# Mutating a minibinder against the phosphohistidine phosphatase SixA

Target, SixA from Coriobacteriales (possibly one domain of the protein): MVQTLVLVRHGDAERRGPEGDRSRRLTPGGLETLQKTYPRAFAPLRGVAGLELWSSPAVRALQTAEVVADALGVDRADIRQIPCLYDQDDRAFLDELEACPAQTLVAVGHVPFMRDLAARLAQASGPFPKGQVMAVSWDEGRPWPCGGRVLWTVTP

Starting minibinder, 87 residues: FVEFLELLNDDVLEEIVETVPPDADEISAAIEKLESILPEIEIARREADGGVTAGGMTVEEYRRFLNRQIRVFKSAIRRLKEKRDAV

Predicted starting complex, target first:
């Protein structure tokens, strides 16, 4: 059962992709910003056993997840592509989350979905800037799914 | 139409909501613009149930794309209305 969910909005992305929205890449500056920020942001999670890293299949999200993987010391090949993160399908995502056997999960996705999840799960109102990382926990018997507590946030 | 919607992507709509001036008339103009587009997306979504597709997508890909766009537009409109009420 997931106990810690880390929500990540992909970094700054090009306005167009060569093969439509899914193919939009991170801007060079967007990628650089994540590379400078994420090693420190994800340091507390380095070495956590059984951690899973999920990403929307959109290129900009996968590029972001690769920076996360590097920061965690996780093999990029272990990034799991989850279609409902791209579709922003909350029912499908919660079903996947409840079926996940890992205790720690990092999920890279999009807005409004990441912002809406933060609000619903942890009552964390407000914007969710590009590249933001928010860790939510259900420790100490907190009610699932809406009793989550924000542990920490990093905004690049 | 698909090309147009791809330019009004999730990042663009989020920025519109976050950066609209805190002025009732400006917020109402943004709402009206999005509300003029949303019904066209919804019509296209119903046509996709009849097998219509566009943008080089399969029918199923097109349905999912339109569902995503409807979700993103509705969220932006709702949040703009909340901002207007708070002005």
């Amino acid at each position: 059962m997931v106990q810690t969910l880390v929500l990540v909005r992909h970094g700054d992305a090009e306005r167009r992709g060569p093969e439509g929205d899914r193919s939009r890449r991170l801007t060079p500056g967007g990628l650089e910003t994540l590379q400078k920020t994420y090693p420190r942001a994800f340091a507390p999670l380095r070495g956590v056993a059984g951690l899973e890293l999920w990403s929307s299949p959109a290129v900009r999200a996968l590029q972001t997840a690769e920076v996360v993987a590097d920061a965690l010391g996780v093999d990029r090949a272990d990034i799991r592509q989850i279609p409902c993160l791209y579709d922003q399908d909350d029912r499908a995502f919660l079903d996947e989350l409840e079926a996940c056997p890992a205790q720690t999960l990092v999920a890279v996705g999009h807005v409004p979905f990441m912002r809406d999840l933060a609000a619903r799960l942890a009552q964390a109102s407000g914007p969710f800037p590009k590249g933001q990382v928010m860790a939510v926990s259900w420790d100490e018997g907190r009610p699932w799914p809406c009793g989550g507590r924000v542990l920490w946030t990093v905004t690049p | 139409f698909v090309e147009f919607l791809e330019l009004l992507n999730d990042d663009v709509l989020e920025e519109i909501v976050e950066t609209v001036p805190p002025d009732a008339d400006e917020i109402s103009a943004a709402i009206e613009k999005l509300e003029s587009i949303l019904p066209e997306i919804e019509i296209a979504r119903r046509e996709a149930d009849g097998g219509v597709t566009a943008g080089g997508m399969t029918v199923e890909e097109y349905r999912r794309f339109l569902n995503r766009q409807i979700r993103v537009f509705k969220s932006a409109i709702r949040r703009l209305k909340e901002k207007r009420d708070a002005v």

The site on SixA included an arginine-rich patch, formed by Arg9, Arg15, Arg16, Arg24 and Arg60, with Asp21 alongside. It also took in a largely polar, acidic stretch from Tyr86 to Asp89, and a small nonpolar surface at Val111 and Pro112, bordered by Arg115 and Asp116.

The starting binder met the arginine patch with Asp10 and Asp11 on helix 2, while its helix 4 presented a row of arginines to the acidic stretch and the region around SixA's Asp116. All structures and binding outcomes here are computational estimates, and none was measured. Each mutant was made from, and compared with, the best design at that point, which I call the parent.

## Helix 4 and a loop outside the interface

With Ala76→Val, predicted affinity rose. Neither side chain at this helix 4 position kept a steady contact with SixA, so the benefit was probably indirect, perhaps a small adjustment in how the helix sat. Elsewhere, binder Glu18 gained a salt bridge to target Arg115 and binder Ser75 a hydrogen bond to target Asp116, while binder Arg71 left target Gln88. Val76 was carried forward.

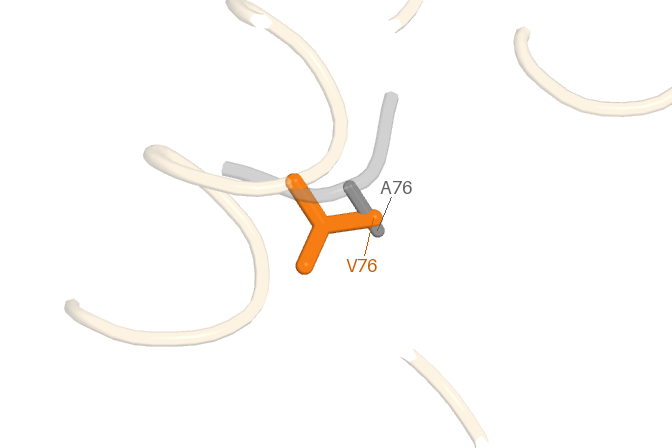
Ala76→Val, with the old side chain gray and the new one orange; target residues, blue in close-ups, were too distant to be drawn here. Throughout, dashed lines are the polar contacts of just the one model drawn; the text counts only contacts that most of the models share.

Glu6→Gln + Arg68→Val + Arg71→Ile + Arg79→His ranked lower, and the parent stayed. Val68 still lay against the target's Asp87, but lacked the arginine's salt bridge to Asp21 and hydrogen bond to the Tyr86 backbone. Ile71 likewise gave up a salt bridge to the target's Asp89 and a hydrogen bond to its Asp87 backbone. Gln6 lost only glancing contacts, and His79 hydrogen-bonded to target Arg115. Putting short hydrocarbons opposite an acidic surface was a plausible cause, although the mutations were not separated here.

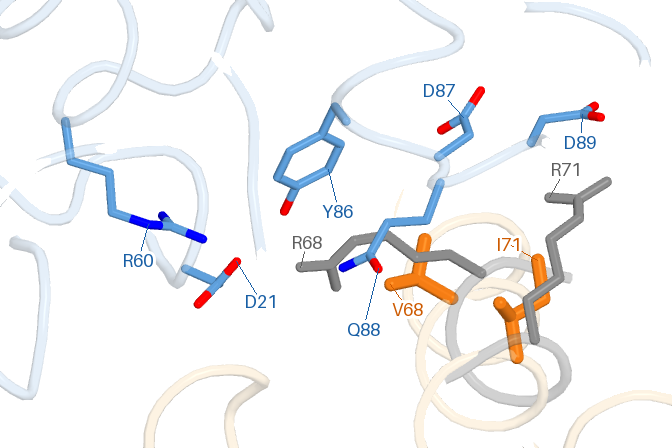
Arg68→Val and Arg71→Ile, with target Asp21, Arg60 and Tyr86 through Asp89.

Arg79→His on its own improved the modelled interface and joined the parent. Arg79 had rested against the target's Arg115, placing positive charges together. Histidine, shorter and mostly uncharged at neutral pH, kept that contact and added a hydrogen bond to target Arg115's neighbour, Asp116. Relief of repulsion and the new bond apparently outweighed the loss of binder Glu18's salt bridge to Arg115. This also suggested that the previous mutant's trouble lay among its other mutations.

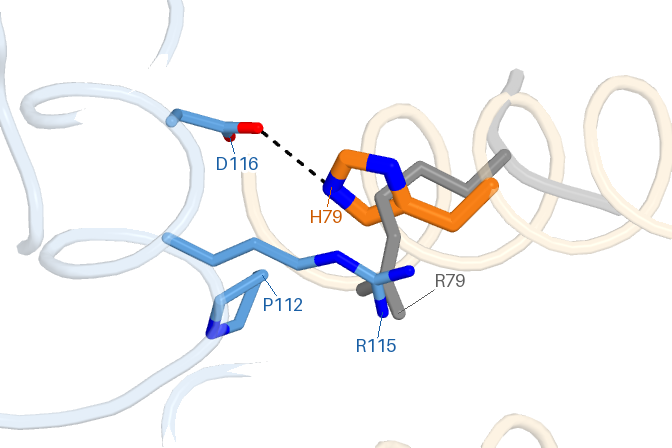
Arg79→His beside target Pro112, Arg115 and Asp116.

Thr53→Ser left predicted affinity about the same and was not kept. This binder loop position had no lasting contact with SixA either way. A salt bridge from binder Glu15 to target Arg15 disappeared at no evident cost.

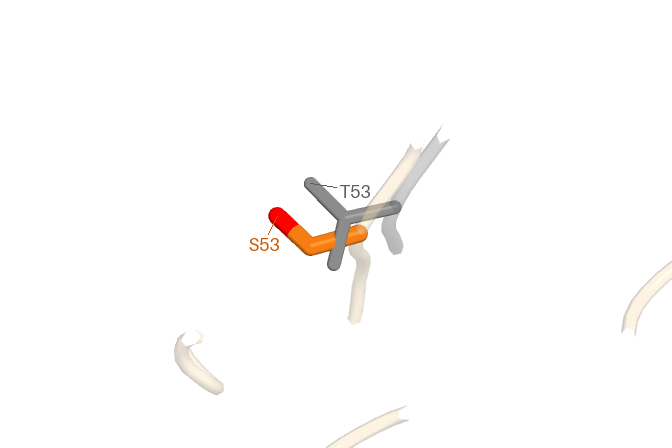
Thr53→Ser, with no target residue near enough to be drawn.

## The arginine patch and the flanks of helix 4

Predicted affinity fell sharply with Asp11→Met, so the aspartate stayed. From helix 2, it had formed salt bridges with the target's Arg9, Arg24 and Arg60, whereas methionine only grazed Arg15. Binder Asp10 also lost its hydrogen bond to target Gln88. A cluster of arginines is a natural home for a carboxylate, and an uncharged side chain presumably could not replace that attraction.

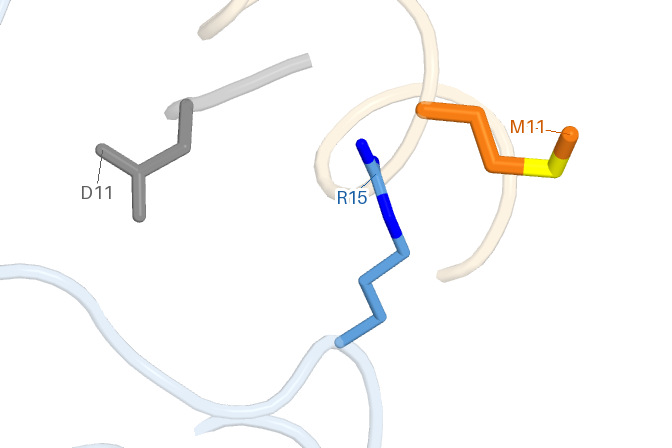
Asp11→Met near target Arg15, with the old binder superimposed on the new pose.

Val76→Ile ranked level with the parent, which retained valine. The larger side chain turned a marginal contact with target Pro112 into closer packing, and binder Val72 came against target Gln88. The extra contact brought no clear predicted benefit.

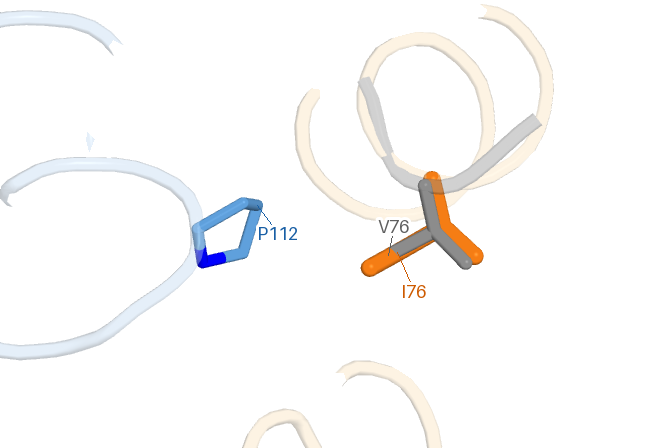
Val76→Ile next to target Pro112.

The modelled interface deteriorated with Asp10→Arg, which was dropped. Despite sitting near the target's negatively charged Asp21, Asp10 had paired with its Arg60 and hydrogen-bonded to its Gln88. The new arginine lay against target Arg15 and Arg24, bonding to the Arg15 backbone but bringing like charges together. The binder also shifted: its Asp11 exchanged target Arg9 and Arg24 for Arg15, and its Glu14 exchanged target Arg115 for Arg9. Asp10 therefore seemed to help hold its neighbours in register.

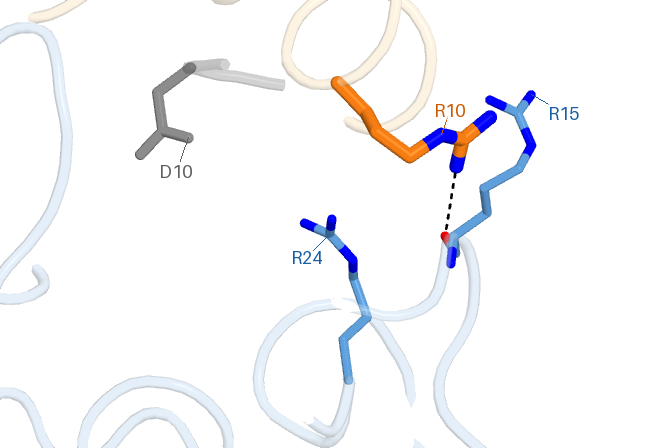
Asp10→Arg with target Arg15 and Arg24, the old binder overlaid on the new pose.

Arg64→Asp made no appreciable difference to the ranking and was not adopted. It removed a helix 4 salt bridge to target Asp87, and the aspartate found no regular partner. Since even a charge reversal was tolerated, that bridge probably contributed little.

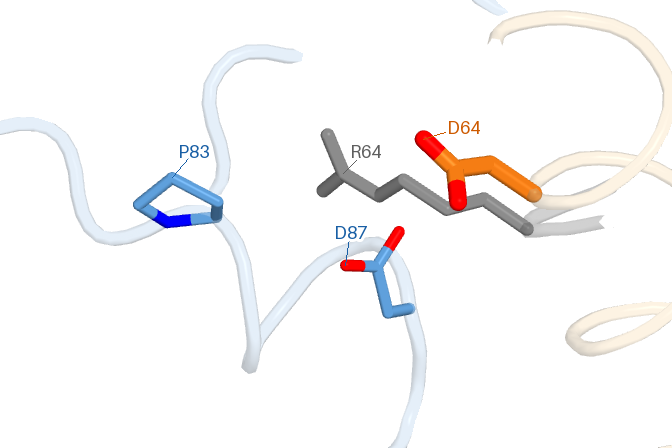
Arg64→Asp with target Pro83 and Asp87.

Asp10→Ile lowered predicted affinity, leaving the parent unchanged. Isoleucine leaned on target Arg15 and Arg24, without the aspartate's links to Arg60 and Gln88. Again the pose moved, and binder Asp11 traded target Arg9 and Arg24 for Arg15. New salt bridges, including binder Glu3 to target Arg16, did not compensate. Because a positive and a nonpolar replacement behaved alike, losing the aspartate was the likelier explanation than repulsion alone.

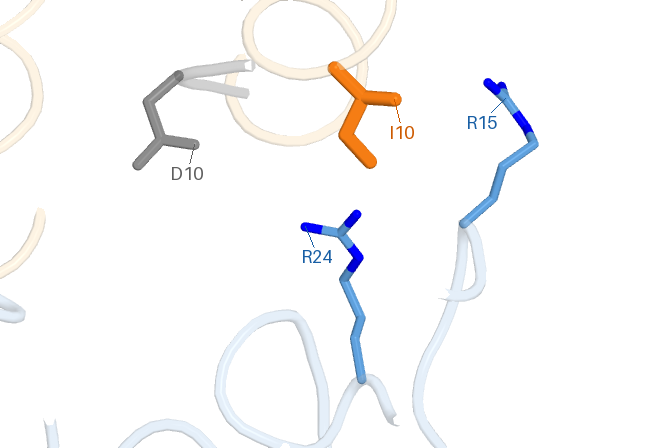
Asp10→Ile with target Arg15 and Arg24, the old binder aligned to the new pose.

## The loop before helix 2 and the surface around SixA's Pro112

Asn9→Trp ranked lower and was set aside. In the binder loop leading into helix 2, asparagine had only brushed target Arg15, Asp21 and Arg24. Tryptophan pressed against them, and further contacts appeared elsewhere, including a salt bridge from binder Glu15 to target Lys130. These gains did not explain the decline.

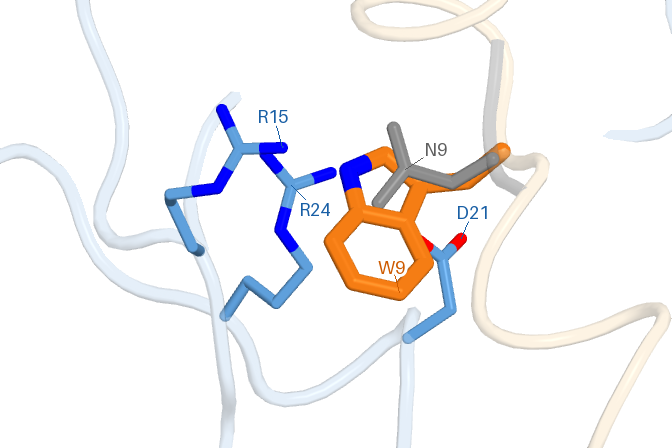
Asn9→Trp among target Arg15, Asp21 and Arg24.

Predicted affinity held steady with Glu14→Asn, and the parent kept glutamate. This helix 2 position lost its salt bridge to target Arg115 but stayed in contact with target Val111. Its charge appeared dispensable, unlike that of the nearby binder aspartates.

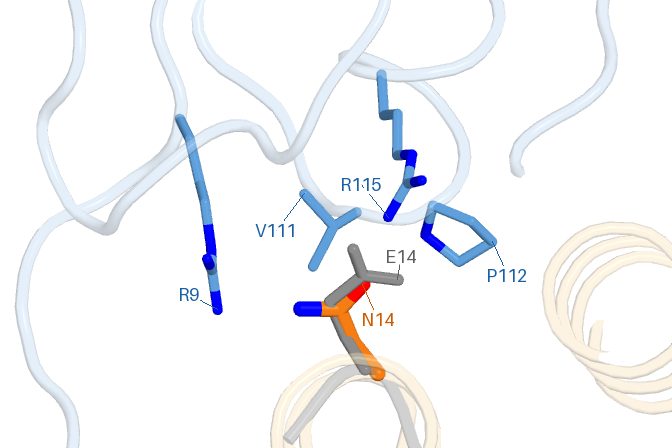
Glu14→Asn with target Arg9, Val111, Pro112 and Arg115.

With Val72→Ser on helix 4, the modelled interface deteriorated, so valine remained. Serine still touched target Pro112, but a small polar side chain was probably a poorer partner for the nonpolar ring. Other contacts changed too: binder His79 lost its hydrogen bond to target Asp116, and binder Asp10 switched its hydrogen bond from target Gln88 to His110. Part of the cost may thus have been indirect.

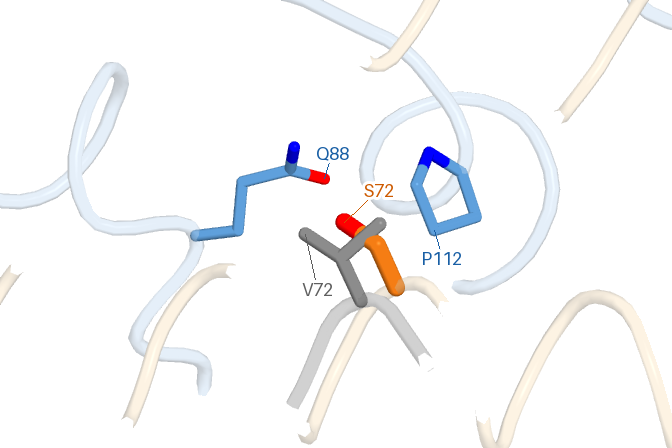
Val72→Ser beside target Gln88 and Pro112.

Asn9→Gln ranked far lower and was discarded. Glutamine lost the asparagine's faint contacts, and binder Glu15 lost its bridge to target Arg15. That bridge had also vanished harmlessly with Thr53→Ser, so the contacts did not account for so large a fall. Asparagine readily adopts turn conformations and caps helices, and such a structural role could explain why both glutamine and tryptophan fared worse.

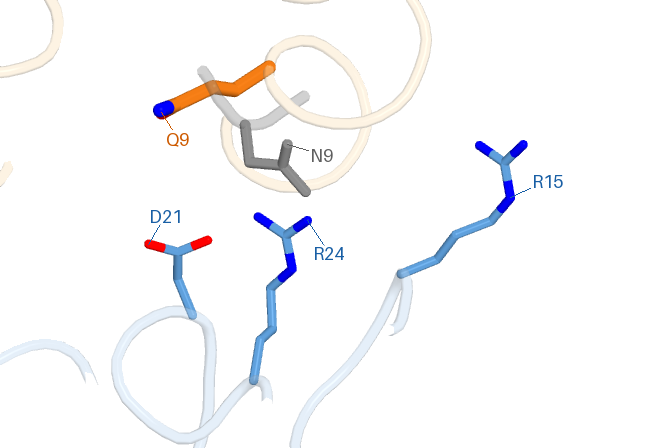
Asn9→Gln with target Arg15, Asp21 and Arg24.

## Helix 1 together with the wider interface

Leu7→Met + Arg68→Tyr + Val76→Met + Arg78→His caused a large fall in predicted affinity, and none was retained. Met7 made only slight contact with target Arg16, where leucine had been well seated. Tyr68 lay against target Asp87 and Gln88 instead of Tyr86 and Asp87. Met76 reached target Pro112, while His78 lost the arginine's salt bridge to target Asp116. No single mutation could be blamed, though this combination, like the earlier one, replaced Arg68.

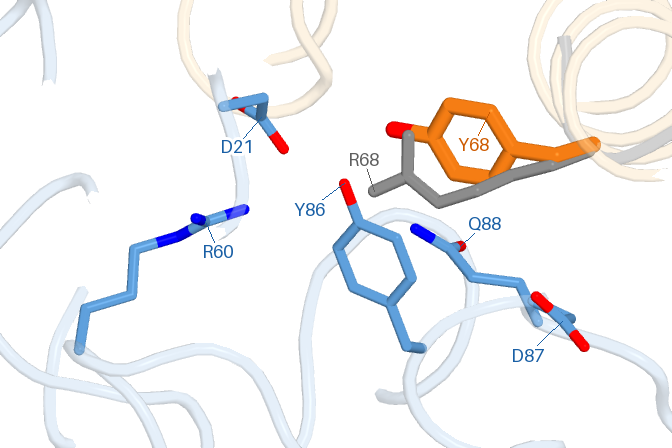
Arg68→Tyr with target Asp21, Arg60, Tyr86, Asp87 and Gln88.

Leu7→Glu + Glu14→Met + Pro39→Ala + Val72→Ile ranked higher and became the parent. On helix 1, Glu7 kept the contact with target Arg16 and added a salt bridge to it. Met14 gave up the seemingly dispensable salt bridge and spread across target Val111, Pro112 and Arg115. Ile72 reached target Gln88 as well as Pro112, while position 39, on helix 3, stayed out of the interface. Better charge pairing and fuller nonpolar packing were both plausible contributors, but none of the mutations was tested alone.

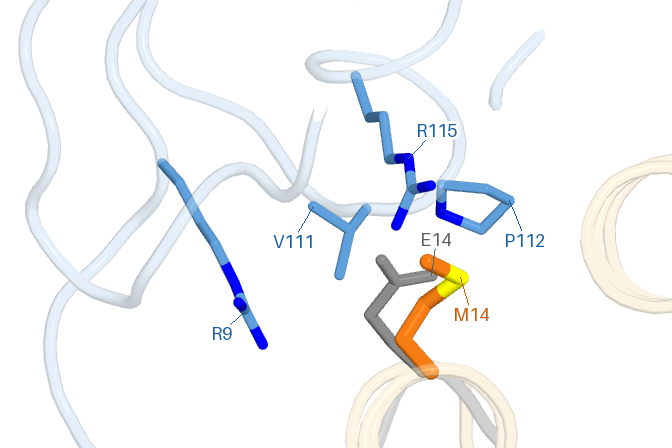
Glu14→Met with target Arg9, Val111, Pro112 and Arg115.

## What SixA wanted from a binder

That last mutant was the best overall and ranked far above the start, with a confidently predicted interface. It carried Leu7→Glu + Glu14→Met + Pro39→Ala + Val72→Ile + Ala76→Val + Arg79→His.

Final sequence: FVEFLEELNDDVLMEIVETVPPDADEISAAIEKLESILAEIEIARREADGGVTAGGMTVEEYRRFLNRQIRIFKSVIRHLKEKRDAV

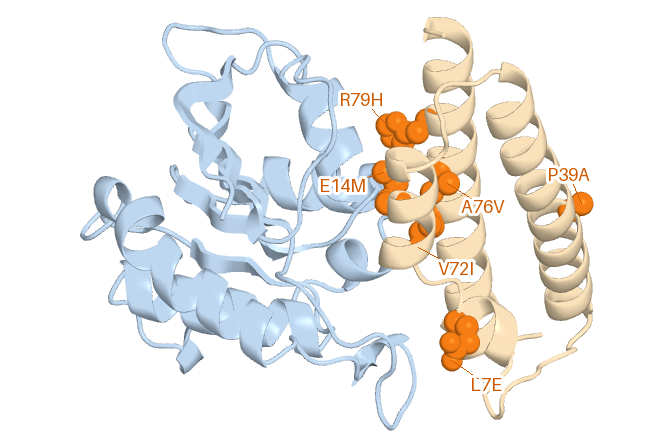
The final complex, with SixA pale blue, the binder pale orange and side chains that differ from the start shown as orange spheres.

The predictions favored carboxylates facing SixA's arginine patch, above all binder Asp11 and also Asp10, with Glu7 a possible addition. They also favored keeping Asn9 in the adjoining loop, despite its sparse contacts.

Around the target's Val111 and Pro112, the preferred design was nonpolar, with binder Met14, Ile72 and Val76, although the first two were supported only as part of a combination. Opposite target Arg115, the predictions preferred histidine to arginine at binder position 79. Binder Arg68, Arg71 and Arg78, which paired with target Asp21, Asp89 and Asp116 respectively, looked worth keeping, again on evidence from combined mutations. The charges at binder positions 14 and 64 mattered little.

The predictions argued against replacing the helix 2 aspartates with nonpolar or positive residues, enlarging Asn9, or putting a small polar side chain at position 72. Added contact alone was a poor guide to predicted affinity, and matching the chemistry of each patch appeared to matter more.